Editing a minibinder against a bacterial mobilisation domain-containing protein

The target was a bacterial mobilisation domain-containing protein from Arcobacteraceae, possibly a single domain of it.

Target sequence: MSKDKYLRRHFYMDEDSLKSLSKLEKKYKKTGSMIVRNLLNKRASLKTLKFLEKQIQTNKKTQLLVSRLPNNINQIAHNLNEGAHNFDEYKFYEITEEFKDEVKELIFELRYNTRLLEEII

Starting binder: SRLLEKARKIADYALEQADKHGPDDGKSKAVIKAAQKLRDFIDEIEKELEEDDDDDDDDDMTPEQLIKLMQAVLAVLGLLVGLA

Predicted complex (target, then binder):
Amino acid sequence: MSKDKYLRRHFYMDEDSLKSLSKLEKKYKKTGSMIVRNLLNKRASLKTLKFLEKQIQTNKKTQLLVSRLPNNINQIAHNLNEGAHNFDEYKFYEITEEFKDEVKELIFELRYNTRLLEEII
Amino acid sequence: SRLLEKARKIADYALEQADKHGPDDGKSKAVIKAAQKLRDFIDEIEKELEEDDDDDDDDDMTPEQLIKLMQAVLAVLGLLVGLA
């Protein structure tokens, strides 16, 4: 296995590009050569980062919409209490409570995943 | 998914109550339609999750599916209370 891992080329870079490269080296604790390779190989990665940002915004919108659900269920259940005598009220509350618990768990997971995605970007 | 399981329980309960109330009643018909739509949507989601099974038990719904599921459940619950 004697092939060189990396091939060598020389480039001239302007002052702004070198400044940007130095910032990236410090932020990610990687060599300039490694940064340049990652950027060139990650043209698809920039597209991926845009999808991740879209996913973060979608998760936040979903979390807001879903967060209102437990209260909406409670309001519906309140209307039942005012006149439901032919209902199995115990089973109604049991199944709705079970569903509310899963929704609350989902909200927690959405919040947690959104935070993780934000730390990656 | 546990969320889909609980949503199916709500749909099944609604169908039972509509049948008990009188399936030919207009309110019962509305409940039956909404509950059946919810069940069909759950089945569709479960089928898509199984077909997208390439490496794990990742049963994540898309955000769009999740919102539509929640709206369908709320519709069933709201109509169900109208039977009371």

All structures and binding effects described here, however plausible, were computed and not measured.

1. Per the model, the binder edits A7→R and K20→N together probably cut affinity sharply against the starting design, which remained the reference. The candidate could not be docked reliably. In helix 1, A7 had rested on target F99, while K20 had no stable partner. A long, charged arginine may not have fitted against that ring, but neither edit was tested alone.

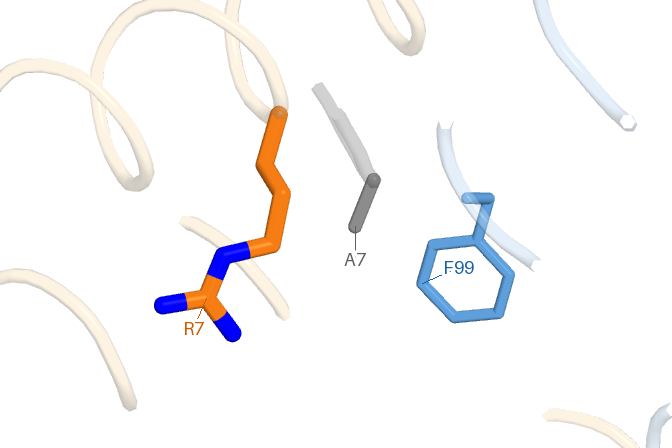
A7→R by target F99, laid onto the starting pose, with the old side chain gray, the new one orange and target residues blue. Dashes in these pictures mark polar contacts in a single prediction; the description keeps to bonds found in a majority of the models.

2. What Y13→V with A84→V did to predicted binding was reduce it. Y13, in helix 1, had lain against target K91, F92 and I95 and hydrogen-bonded to the D88 backbone; valine reached only F92. Loop residue 84 traded target A84 for L80 and G83. The missing ring was a likely cause, though the edits were not separated.

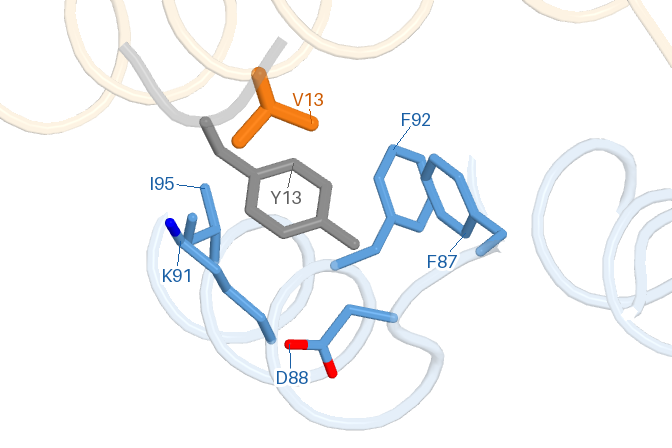
Y13→V with target F87, D88, K91, F92 and I95.

3. Modelled affinity after G78→E stood above that of the reference. The helix 3 glycine had only grazed target I76, whereas glutamate rested against it, and binder Y13 picked up target F87. Glutamate's methylenes may have supplied missing surface, and replacing glycine often steadies a helix. This candidate became the reference.

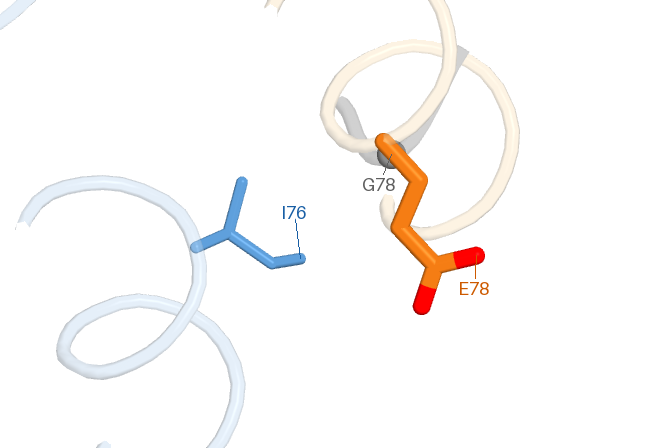
G78→E beside target I76.

4. According to the model, V81→H probably lowered affinity. The helix 3 valine had met target I76, N79 and L80. Histidine let go of L80, and binder L77 lost target T96. A polar ring seemed less suited to this largely aliphatic patch, and V81 stayed.

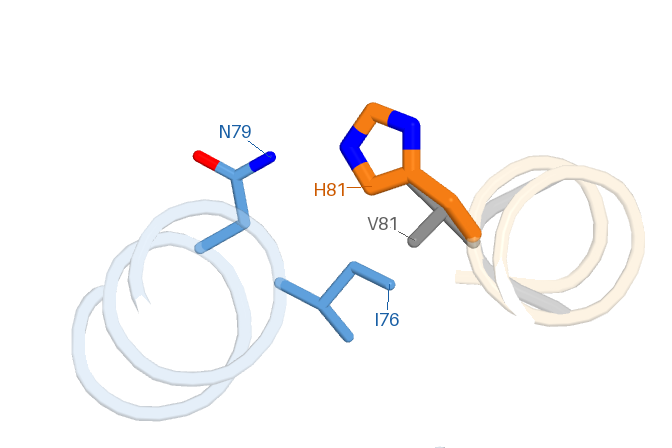
V81→H with target I76 and N79, the old binder laid onto the new pose.

5. The computed effect of K6→A was to weaken binding. Alanine still touched target E98 and F99 from helix 1, but could not make lysine's salt bridge to E98. Binder L74 and V81 also slipped off target N72 and N79, respectively. The charge pair appeared to matter, and K6 was kept.

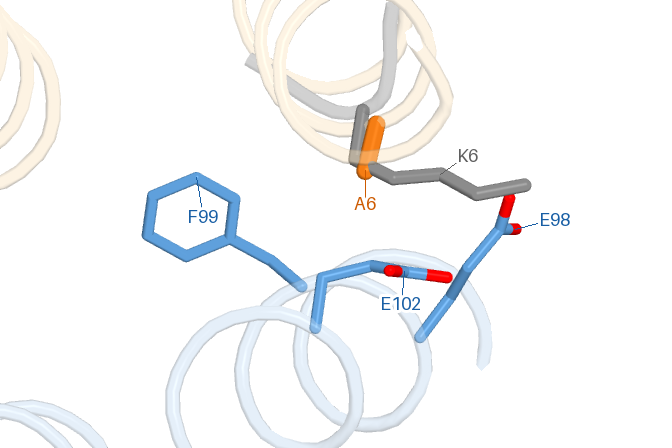
K6→A near target E98, F99 and E102.

6. After L80→A, predicted affinity exceeded that of the reference. The helix 3 leucine had pressed on target F87 and F92, while alanine merely brushed F87. Elsewhere, binder V81 reached target F92, binder L66 reached target V66, and binder Q17 hydrogen-bonded to the target D88 backbone. Removing bulk may have let the helices settle closer. The new reference carried E78 and A80.

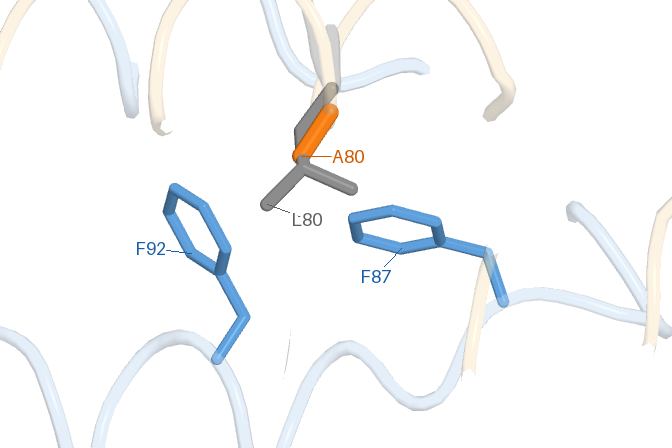
L80→A facing target F87 and F92.

7. In the model, K9→V probably lowered affinity steeply. This helix 1 position exchanged a salt bridge to target E98 for nonpolar contact with I95, and binder L66 lost target V66. As with K6, the result suggested that E98 was best met by a positive charge.

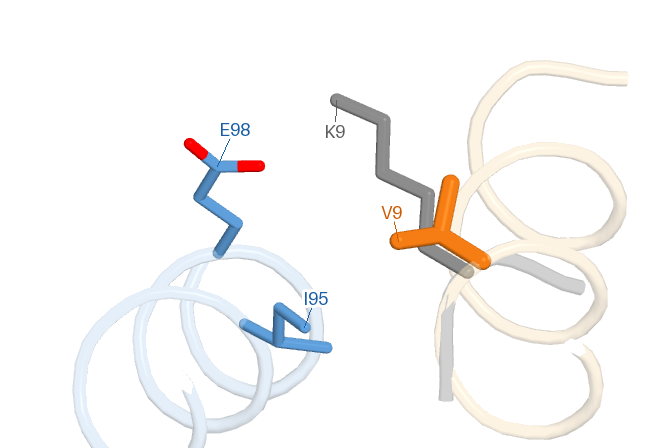
K9→V with target I95 and E98.

8. What L74→F did to expected binding was reduce it greatly. Leucine, in helix 3, had sat against target L69 and N72. Phenylalanine kept N72 but left L69 for I76. The rigid ring was perhaps the wrong shape for this site, although so modest a shift did not fully explain the size of the loss.

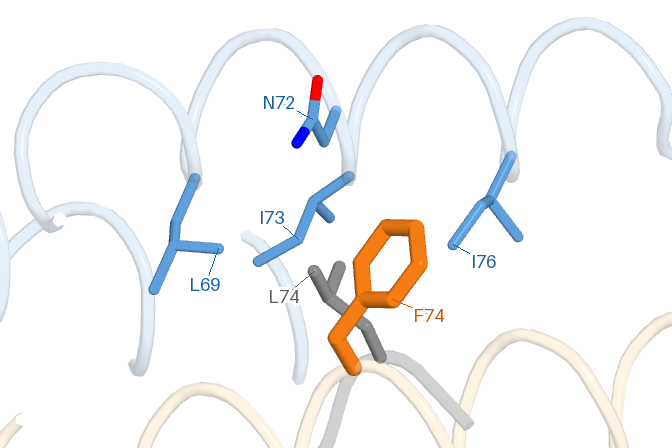
L74→F among target L69, N72, I73 and I76.

9. Computed affinity after L74→D fell below that of the reference. Aspartate held target L69 but not N72, and binder L66 lost target V66. A short, charged group presumably made a poor neighbour for L69. Still, it cost less than phenylalanine, suggesting that fit mattered here beyond hydrophobicity alone.

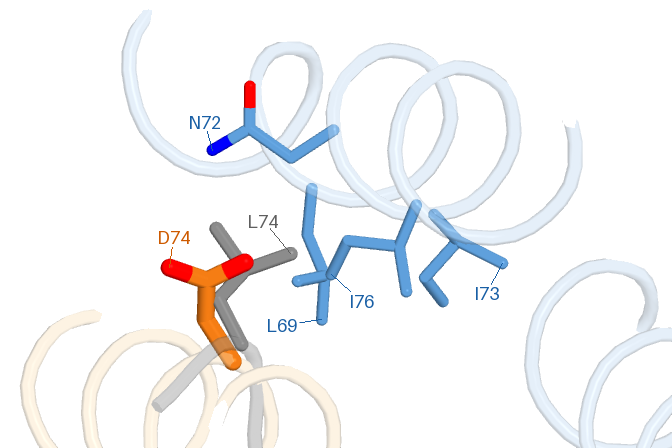
L74→D among target L69, N72, I73 and I76.

10. Per the model, L3→H with I10→V probably weakened binding severely. Both original helix 1 residues had covered target F99. H3 instead hydrogen-bonded to target E102, and the shorter V10 retained only I95. Binder A7 also left F99, and Q17 and L66 lost their links to target D88 and V66. Uncovering F99 was a plausible cause, but neither edit could be singled out.

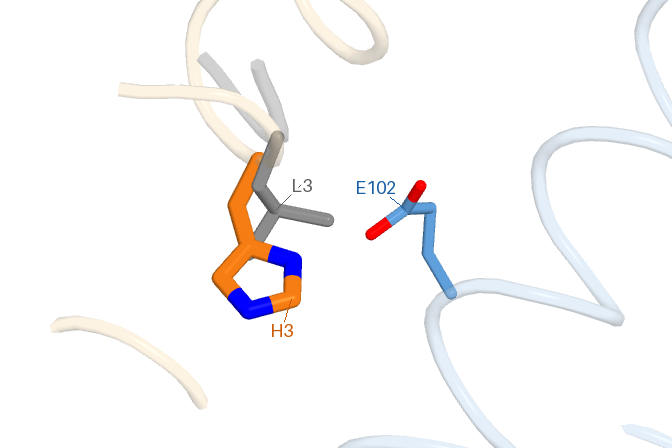
L3→H beside target E102, the old binder laid onto the new pose.

11. The modelled effect of L66→K was a large drop in binding. The helix 3 leucine had bridged target V66 and L106; lysine kept only L106. Binder I67 and M70 gained target T62 and L106, but binder R2, A7 and Q17 lost their ties to target E102, F99 and D88. A charge in this nonpolar patch may have displaced the whole binder.

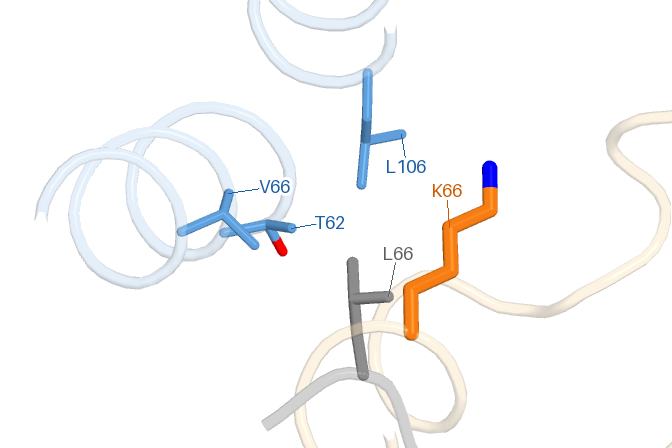
L66→K with target T62, V66 and L106.

12. Predicted affinity after M70→F stood below that of the reference. From helix 3, methionine had reached target V66, L69, F99 and V103, while phenylalanine met only L69. Binder P63 gained target T62, and binder L66 lost target V66. The ring apparently could not enter a hollow that accepted a flexible chain.

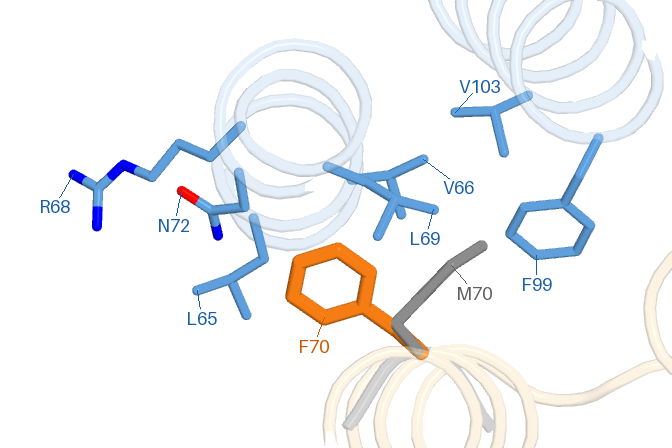
M70→F amid target V66, L69, F99 and V103.

13. By the model's estimate, Y13→E probably reduced affinity heavily. Glutamate kept target F92 and I95 and formed a salt bridge with K91, but lost F87 and the D88 backbone hydrogen bond, and brought its charge near acidic D88. Binder K9 and A80 gained nonpolar contacts while L77 and V81 lost some. The salt bridge apparently could not offset repulsion and the absent ring.

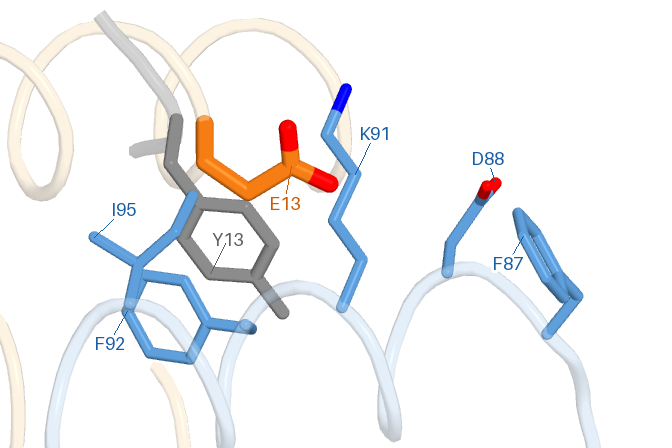
Y13→E with target F87, D88, K91, F92 and I95.

14. What R2→Y did to computed binding was diminish it greatly. Near the start of helix 1, tyrosine still touched target E102 but lacked arginine's salt bridge to it. Binder Q17 and L77 lost target D88 and I73, while I67 gained target T62. The charge pair may have anchored this end of the helix.

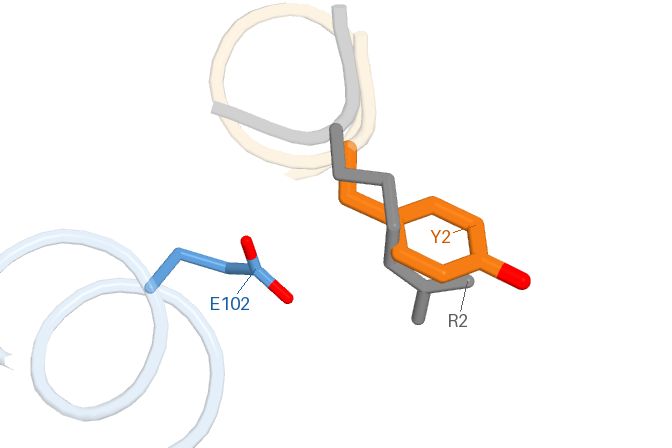
R2→Y beside target E102.

15. Expected affinity after Y13→D lay far below that of the reference. No dependable binding arrangement emerged, so the new contacts could not be read. As with glutamate, an acid was probably a poor substitute for a ring beside target F87, F92 and the negatively charged D88.

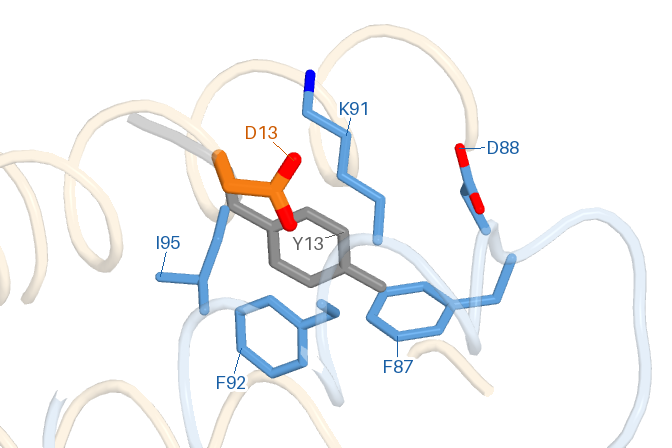
Y13→D with target F87, D88, K91, F92 and I95.

16. Per the model, M70→L probably left affinity about unchanged. Leucine preserved contact with target V66, L69 and F99, giving up only V103. Read alongside phenylalanine, this suggested that the hollow preferred an aliphatic chain. The reference kept M70.

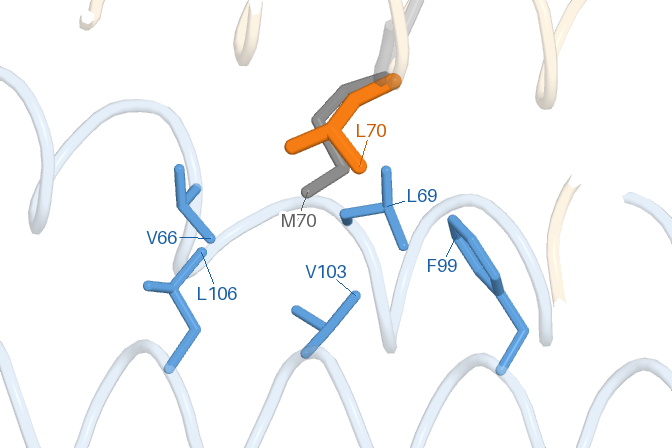
M70→L with target V66, L69, F99, V103 and L106.

17. The predicted effect of L66→D with L74→V was to reduce binding drastically. D66 kept target L106 but lost V66, and V74 hardly reached target L69, N72 or I76. Binder A7 and Q17 detached from target F99 and D88, while I67 and M70 gained target T62 and L106. This resembled the L66→K candidate, hinting again at misplaced charge, though the shortened residue 74 could also have contributed.

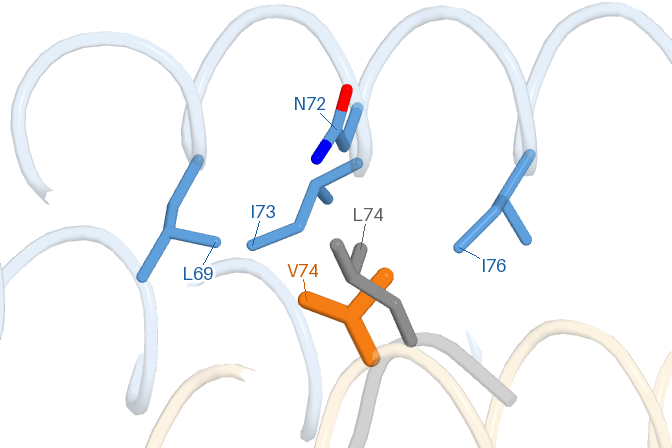
L74→V among target L69, N72, I73 and I76.

18. Modelled affinity after Y13→F with L66→I stood above that of the reference. F13 retained target F87, K91, F92 and I95 without the hydrogen bond to D88, suggesting that the ring mattered more than the hydroxyl. I66 stayed on target L106 and exchanged V66 for T62. Binder loop residue D60 came near the like-charged target E109, a possible cost. The gain could not be assigned to either edit, and both entered the reference.

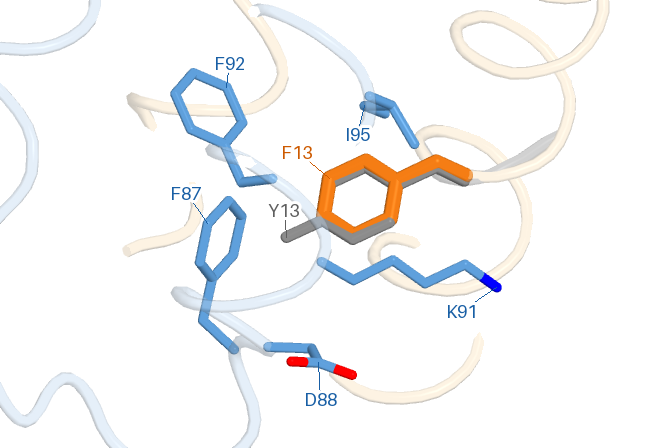
Y13→F with target F87, D88, K91, F92 and I95.

19. According to the model, K20→R probably did not alter affinity. Lysine, in helix 1, had scarcely touched target N86; arginine rested against it, and a backbone hydrogen bond formed. Such contacts at the rim, competing with water, may have been worth little. K20 was retained.

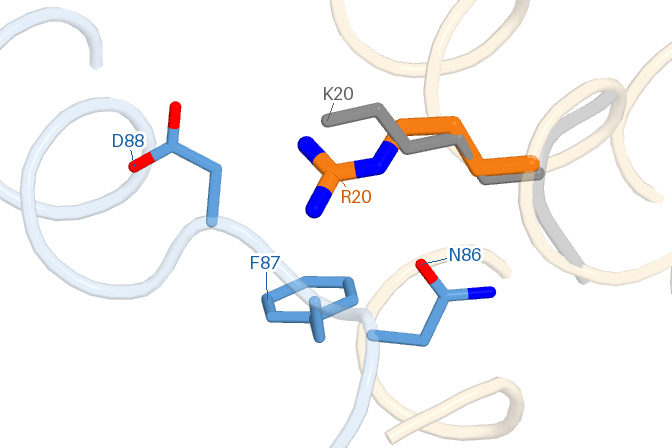
K20→R near target N86, F87 and D88.

The best design overall carried Y13→F, L66→I, G78→E and L80→A. It was predicted to bind far better than the start, with a confidently modelled interface.

Final binder: SRLLEKARKIADFALEQADKHGPDDGKSKAVIKAAQKLRDFIDEIEKELEEDDDDDDDDDMTPEQIIKLMQAVLAVLELAVGLA

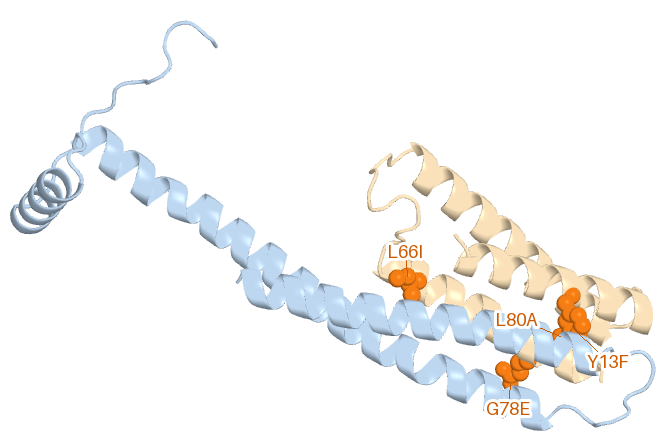
The final complex, with the target pale blue, the binder pale orange and the side chains that differ from the start as orange spheres.

The predictions favored a binder that covered the target's nonpolar helical surface with helices 1 and 3. Binder L3, A7, I10, M70 and V73 surrounded target F99, and binder L77 met target I73, I76, F92 and T96. Binder position 13 did best with an aromatic ring against target F87, K91, F92 and I95. Helix 3 called for closely fitted aliphatic side chains: leucine or isoleucine at 66, methionine or leucine at 70, leucine at 74 and valine at 81. Glutamate was preferred to glycine at 78, and alanine to leucine at 80. Positive charges at binder 2, 6 and 9 were favored opposite target E102 and E98.

The predictions argued against removing those charges, uncovering target F99, or giving the binder an acid at 13 or 74, a charge at 66, or a ring at 70, 74 or 81.